Target: a DinB family protein from Paenibacillus, possibly a single domain of it: MTTQAAKNELLNQFREWTSYVRDLESLDWTKPLNEGKWSVHGLVSHLMMWDKYFWERAIQPISQDQPLSLQELDFDEFNREAVEFGHSKSKSELIELAVYYRRLILEAIEGMDEAKLNQTYGEFTIESYLRDFIWHDQHHRSQIEERKAYLV

Starting minibinder: NSSSLVEELKAKAYERAKKIKNEKIRKKVFEALDKLFSRRDLEDVMDERVFDYFIYLIDRFFDNIAAKGEKNVTKFAVYRIFFKFFLIIPQ

This is the structural model for those sequences.
């Protein structure tokens, strides 16, 4: 059972990424974080593109009482394409996109009542979605923070 | 160490998967686990924090099967449980 108080706490944690990604502006976004790994540019694009995917195919449909359209993806291909998309964008464009899609999700979930918050969509709930992607945000933030001195 | 965490995670996942009664569902879960644990980059990302999260995902998946019944498990649902791993492995 997801309460409004639990939802609000999760939304606050999920929103933290928007402040964090803006604070990254001063760092070098082009250096790989480690040998064979993505750069900050790639990581931000990766997170942004997953937000866009879930916004379009899950969160927006749920907010509009429409069916989800999640797909069976080749996740390695999706991730590779996400990073490649980022190569066509400047740092400021990626920050803007990352904040844009995250805010769309935040606003839609803020407007959901308890019935919608507790609805199960297969193995998906709004709470599990938020917890999973908060963990995901923090995982990549820790990768960046571990290398931060290298990126200044 | 990362190698022992991967082996512990694998043992946990397969032990739970063996308890699935429906043969078709059990085989699909095994196929997904085989794909996950055959990845060479799994040790590279594995630490205590990642381990704890994947234990949570494994428990969540199998607990839901136990609560709701195996007939409600679709191929897509099996695939989605492990998609989070693919989100955290950057190239």
């Amino acid at each position: 059972m997801t309460t409004q108080a639990a939802k609000n706490e999760l939304l606050n944690q999920f929103r933290e990424w928007t402040s964090y990604v803006r604070d990254l502006e001063s760092l070098d976004w082009t250096k790989p974080l480690n040998e064979g790994k993505w750069s900050v540019h790639g990581l931000v694009s990766h997170l942004m593109m997953w937000d866009k995917y879930f916004w379009e195919r899950a969160i927006q449909p749920i907010s509009q009482d429409q069916p989800l359209s999640l797909q069976e993806l080749d996740f390695d291909e999706f991730n590779r394409e996400a990073v490649e998309f980022g190569h066509s964008k400047s740092k400021s464009e990626l920050i803007e996109l990352a904040v844009y899609y995250r805010r769309l999700i935040l606003e839609a979930i803020e407007g959901m009542d308890e019935a919608k918050l507790n609805q199960t969509y297969g193995e998906f709930t709004i709470e599990s979605y938020l917890r999973d992607f908060i963990w995901h945000d923090q995982h990549h933030r820790s990768q960046i923070e571990e290398r931060k001195a290298y990126l200044v | 160490n990362s190698s022992s965490l991967v082996e512990e995670l694998k043992a946990k996942a397969y032990e739970r998967a063996k308890k699935i009664k429906n043969e078709k569902i059990r085989k699909k879960v095994f196929e997904a686990l085989d794909k996950l644990f055959s990845r060479r980059d799994l040790e590279d990302v594995m630490d205590e924090r990642v381990f704890d999260y994947f234990i949570y995902l494994i428990d969540r998946f199998f607990d839901n099967i136990a609560a709701k019944g195996e007939k409600n498990v679709t191929k897509f649902a099996v695939y989605r449980i492990f998609f989070k791993f693919f989100l955290i492995i950057p190239q």

All structures and binding effects described here were computed, and none has been tested experimentally.

## Trial 1

The binder's helix 5 received A77->D + Y79->H + F83->M. A77 had grazed the target's E123, Y79 had lain against its E72, L73 and F75 while hydrogen-bonding to the L73 backbone, and F83 had touched its F54 and F75.

The swaps were predicted to strengthen binding, and this design became the template for further changes. H79 added a bond to the target's Q71 backbone, D77 met G122, and M83 extended to W50. Flexible methionine may have suited that aromatic cluster, though no swap was tested alone.

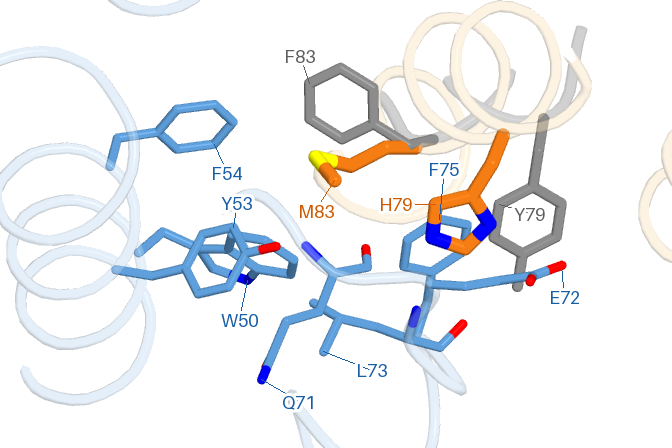
Y79->H and F83->M near the target's W50, F54, Q71, L73 and F75, with old side chains gray, new ones orange and target residues blue. Only one of the repeated predictions is pictured each time, with dashes for its possible hydrogen bonds; the description keeps to bonds found in a majority of the models.

## Trial 2

In V50->F + F76->L + M83->F, the outgoing V50 had brushed the target's W135 and H139, F76 had touched its E72, and M83 had sat against its W50, F54 and F75.

Predicted affinity was far lower. F50 made fuller contact and the other two kept their partners, but the binder's H79 and F86 lost hydrogen bonds to the target's Q71 and N79, respectively. The added rings may have displaced helix 5.

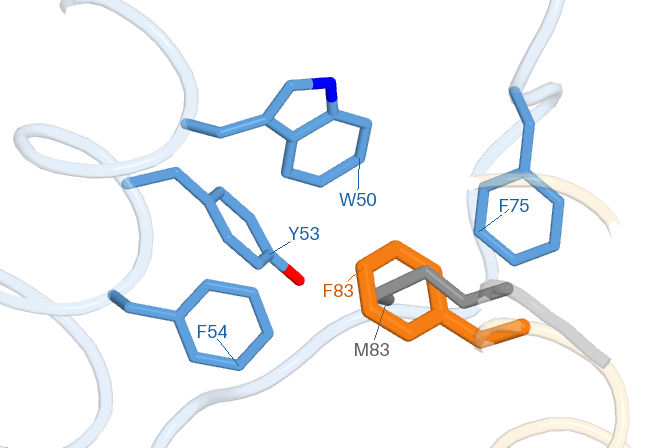
M83->F beside the target's W50, F54 and F75.

## Trial 3

Next came R80->L + K84->D + F86->W. R80 had contacted the target's L70 and E123, K84 had formed a salt bridge with its D132, and F86 had touched its F75 and bonded through the backbone to its N79.

This was expected to hurt. L80 kept only L70, W86 lost the backbone bond, and D84 put a negative charge beside the target's D132, making repulsion a likely contributor.

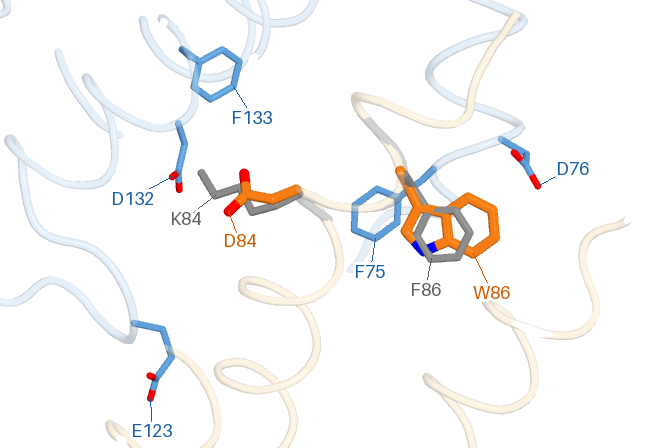
F86->W and K84->D near the target's F75 and D132.

## Trial 4

D44->R + P90->Q replaced a salt-bridge partner of the target's K37, in binder helix 3, and a tail proline resting on the target's W38.

The design was inferior by the score. Q90 kept W38 and gained a hydrogen bond to the target's D76, but R44 now faced K37 with a like charge, which probably outweighed that gain.

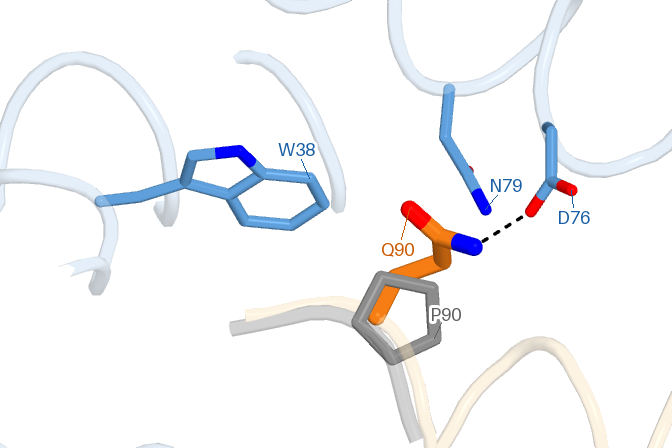
P90->Q with the target's W38, D76 and N79.

## Trial 5

The swaps were Y53->F + L57->R + L87->A. In helix 4, Y53 had hydrogen-bonded to the target's D132 and leaned on its W135, while L57 hardly reached D132. L87 had nestled among the target's W50, F133 and H136, its backbone bonded to H46 and H136.

Binding was predicted to weaken greatly. A87 retained only the H46 bond, and F53 lacked the hydroxyl for D132. R57 gained salt bridges to the target's E123 and D132, apparently too little to offset these losses.

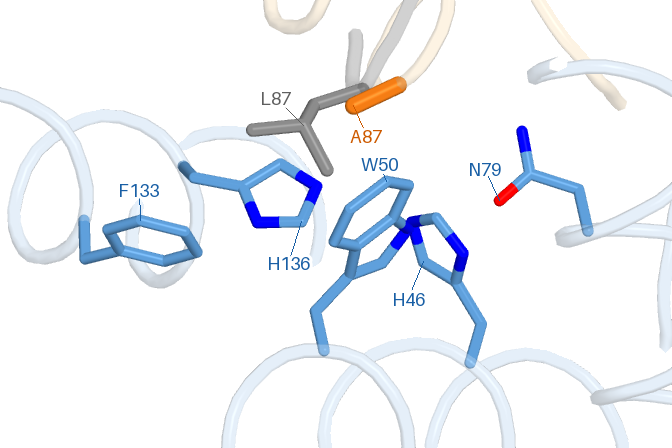
L87->A among the target's H46, W50, F133 and H136.

## Trial 6

R39->W + Q91->Y altered a loop arginine paired with the target's D76, and the terminal glutamine, which had touched the target's K37 and hydrogen-bonded to its Q143 and W38 backbone.

Predicted affinity fell sharply. W39 found no stable partner, and Y91 held only W38. Trading polar links for large rings probably loosened this edge of the interface.

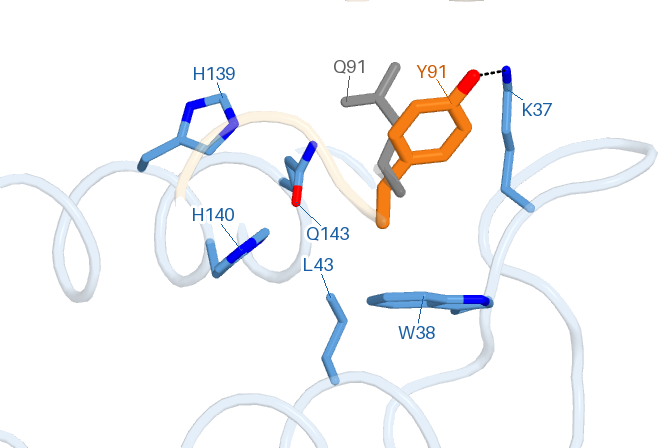
Q91->Y near the target's K37, W38 and Q143.

## Trial 7

This trial combined D44->R + R49->L + L87->F. D44 had paired with the target's K37, R49 had lain on its W135, and L87 had occupied its W50, F133 and H136 pocket.

The combination was expected to hurt badly. R44 again met a like charge, L49 scarcely reached W135, and the binder's Q91 lost its backbone pairing with the target's W38. F87 kept leucine's contacts, so charge repulsion and the shorter side chain at 49 were the more visible explanations.

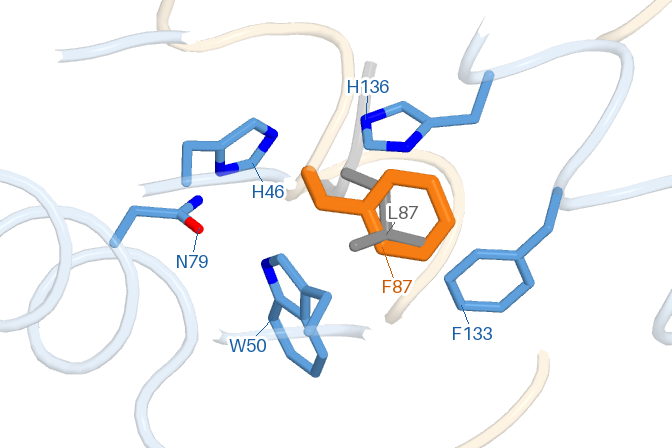
L87->F among the target's H46, W50, F133 and H136.

## Trial 8

Helix 5 took R80->Y + I88->N. R80 had touched the target's L70 and E123, and I88 its W135 and H139.

The result was superior by the score and became the template. Y80 kept both partners and added the target's F54 and F124, while N88 kept its own and gained a backbone hydrogen bond to H139. The tyrosine ring plausibly suited this largely hydrophobic patch better than arginine, although either swap could have contributed.

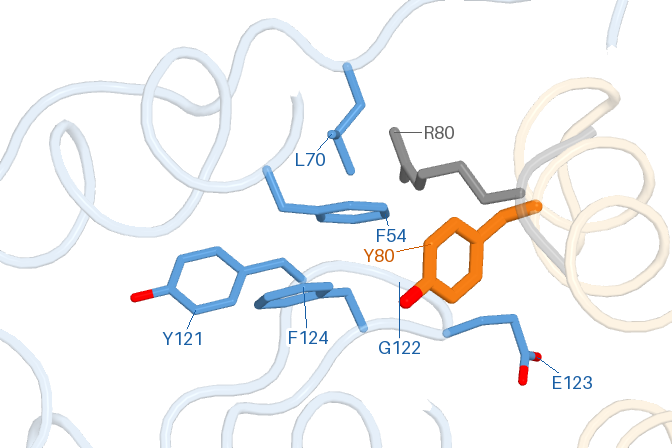
R80->Y beside the target's F54, L70, E123 and F124.

## Trial 9

Before R39->N + R49->W + F76->S, R39 had formed a salt bridge with the target's D76, R49 had rested on its W135, and F76 had covered its L70, Q71 and E72.

Predicted affinity was much lower. W49 still touched W135, but N39 only skimmed D76, and S76 made no lasting contact. New salt bridges elsewhere did not compensate, and losing the one at 39 was a plausible cause, as in trial 6.

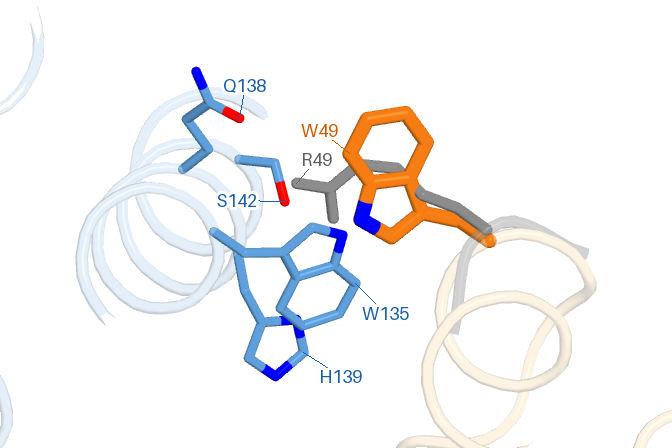
R49->W near the target's W135, Q138 and H139.

## Trial 10

R49->N + Y53->I changed two helix 4 residues that had lain on the target's W135, with Y53 also bonded to its D132.

The pair was predicted to weaken binding severely, and the binder could not be placed reliably on the target. Shorter side chains may have left W135 uncovered, but there were no dependable contacts to confirm this.

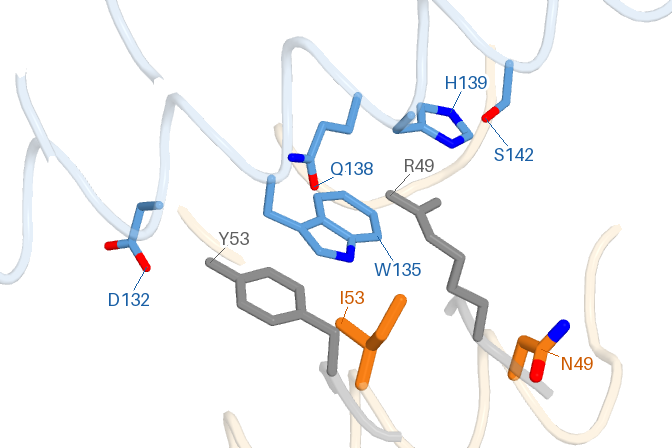
Y53->I and R49->N near the target's D132 and W135.

## Trial 11

Y53->W + H79->M + Y80->V spanned both main contact helices. Y53 had engaged the target's D132 and W135, H79 its E72, L73 and F75, and Y80 its F54, L70, E123 and F124.

This design was far inferior by the score. W53 and M79 lost their predecessors' hydrogen bonds, M79 touched only the target's Q71 and E72, and V80 only E123. Valine was probably too small to span the hydrophobic patch.

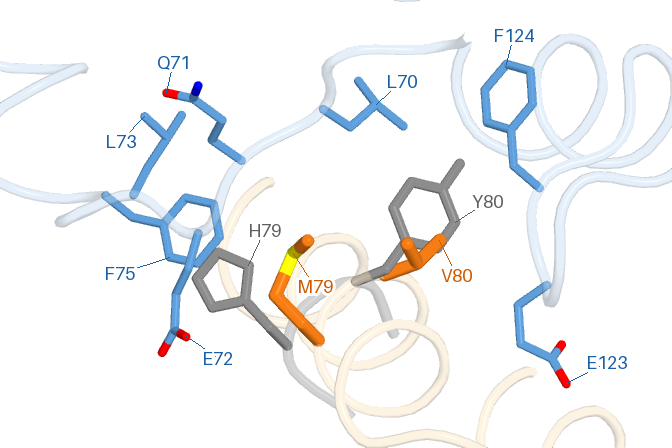
H79->M and Y80->V near the target's L70, E72, L73, F75 and F124.

## Trial 12

With Y53->Q + N88->L, the binder gave up the tyrosine bonded to the target's D132 and the asparagine that had touched its W135 and H139.

The swaps were expected to hurt. Q53 hydrogen-bonded to W135 instead of D132, and L88 lost H139, including the backbone bond. Covering W135 alone seemed insufficient here.

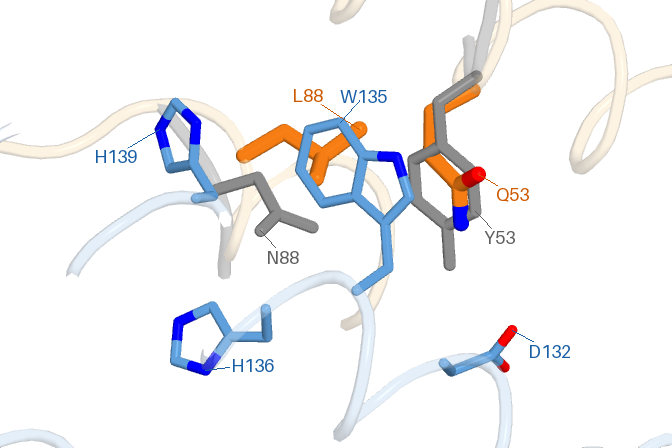
N88->L and Y53->Q near the target's D132, W135 and H139.

## Trial 13

Three leucines entered helix 5 through F76->L + F82->L + K84->L. F76 had covered the target's L70, Q71 and E72, F82 had grazed its F75, and K84 had paired with its D132.

Predicted affinity was higher, making this the template. L82 settled against F75, L84 touched D132 without a salt bridge, and L76 only brushed its former partners. The binder's F86 regained its backbone bond to the target's N79. The helix may have seated better, though the contacts only partly explained the gain.

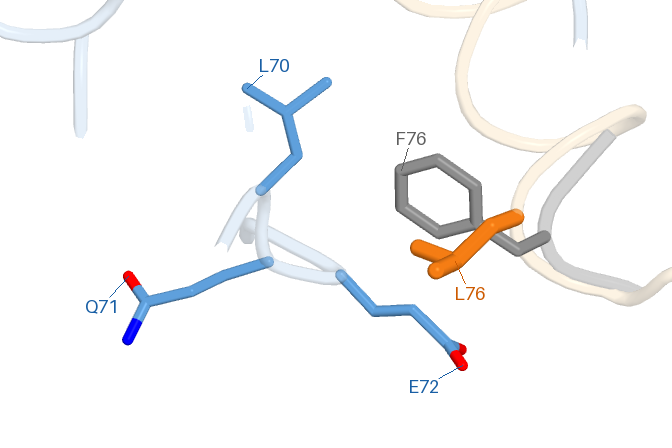
F76->L beside the target's L70, Q71 and E72.

## Trial 14

The next swaps were I25->L + H79->N + P90->S. I25, in helix 2, had made no consistent target contact. H79 had bonded to the target's Q71 and L73 backbones, and P90 had rested on its W38.

Predicted affinity was essentially unchanged, and the template stayed. L25 remained uninvolved, and the binder's N79 lost both bonds but still touched the target's E72 and F75. S90 kept W38 and hydrogen-bonded to the target's N79, perhaps balancing the loss.

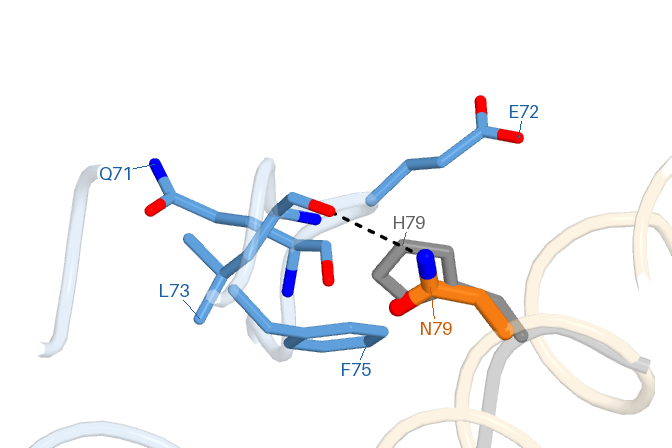
H79->N with the target's Q71, E72, L73 and F75.

## Trial 15

In L84->I + L87->T + P90->L, the old residues had touched, respectively, the target's D132, its pocket around W50, F133 and H136, and its W38.

Binding was predicted to weaken substantially. I84 gained F133, but T87 lost both that contact and the bond to the target's H46, and L90 left W38 for the target's D76 and N79. Threonine probably underfilled the pocket, and two new β-branched residues may have strained the helix.

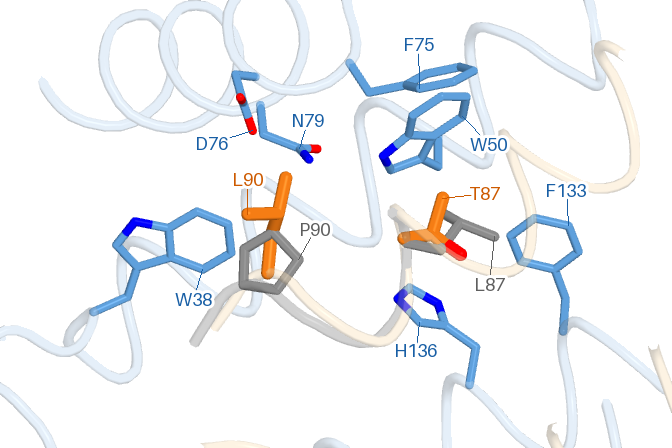
L87->T and P90->L near the target's W38, W50, N79, F133 and H136.

## Trial 16

V50->M + Y56->Q changed helix 4, where V50 had touched the target's W135 and Y56 had only just reached its D132.

The swaps were expected neither to help nor to hurt appreciably, and were not kept. M50 added the target's H139, while Q56 had no persistent contact. Both positions seemed peripheral enough to tolerate these side chains.

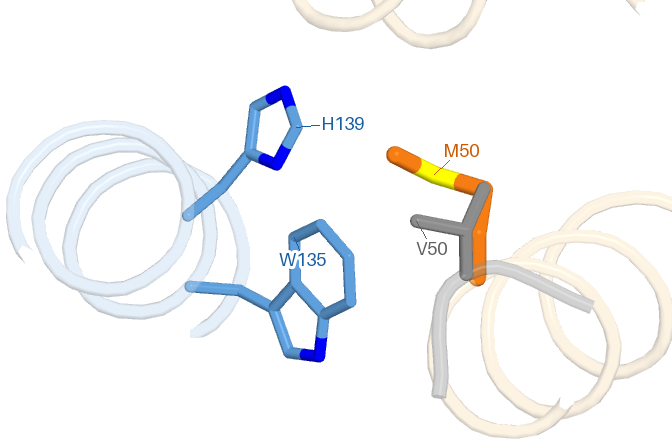
V50->M beside the target's W135 and H139.

## Trial 17

Y53->K + L76->H + M83->F replaced the tyrosine bonded to the target's D132, a leucine skimming its L70, Q71 and E72, and the methionine against its W50, F54 and F75.

Predicted affinity was lower. K53 formed a salt bridge with D132, H76 grazed E72, and F83 added the target's F133. However, the binder's F86 lost its bond to the target's N79, as in trial 2, again suggesting that a ring at 83 shifted the helix.

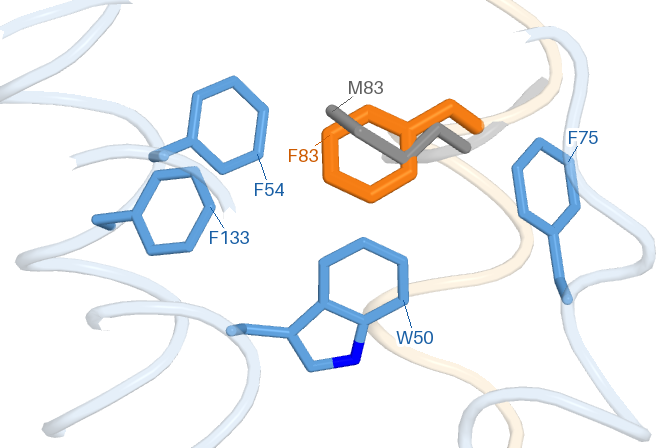
M83->F among the target's W50, F54, F75 and F133.

## The resulting design

The best design came from trial 13 and carried the swaps of trials 1, 8 and 13, all in helix 5. Its modeled interface was confident, and its predicted affinity was far higher than that of the starting design.

Final sequence: NSSSLVEELKAKAYERAKKIKNEKIRKKVFEALDKLFSRRDLEDVMDERVFDYFIYLIDRFFDNIAAKGEKNVTKLDVHYILMLFFLNIPQ

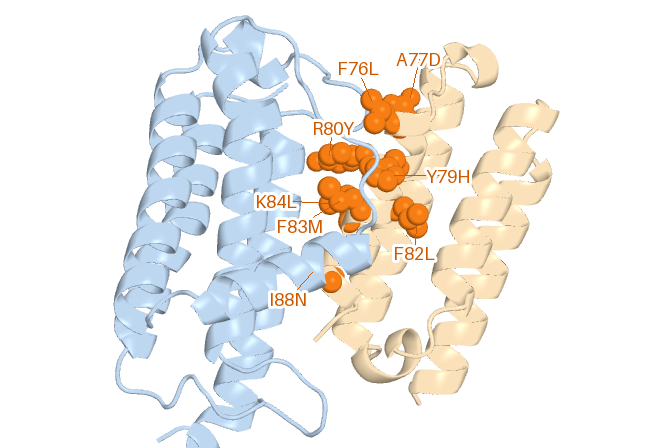
The final complex, with the target pale blue, the binder pale orange and side chains that differ from the start as orange spheres.

## What the predictions favor

Because swaps always came in groups, single-position preferences remain inferences. The predictions favored a helix 5 fitted closely to the target's aromatic residues: tyrosine at binder position 80 against F54, L70 and F124, methionine at 83 against W50, F54 and F75, and leucine at 87 among W50, F133 and H136. Leucines at 82 and 84 also suited this face, while 76 needed no aromatic ring.

Around this core, they favored polar side chains: histidine or asparagine at binder position 79, asparagine at 88 by the target's H139, and glutamine at 91 by its Q143. The binder's R49 and Y53 covered the target's W135, with Y53 also bonded to D132, and its R39 and D44 matched the target's D76 and K37 in charge. Every trial that replaced any of these four, or L87, lowered predicted affinity.

The predictions argued against placing like charges beside the target's K37 or D132, shrinking binder positions 80 or 87, or restoring phenylalanine at 83. Added salt bridges did not rescue designs that disturbed the core packing or its backbone hydrogen bonds.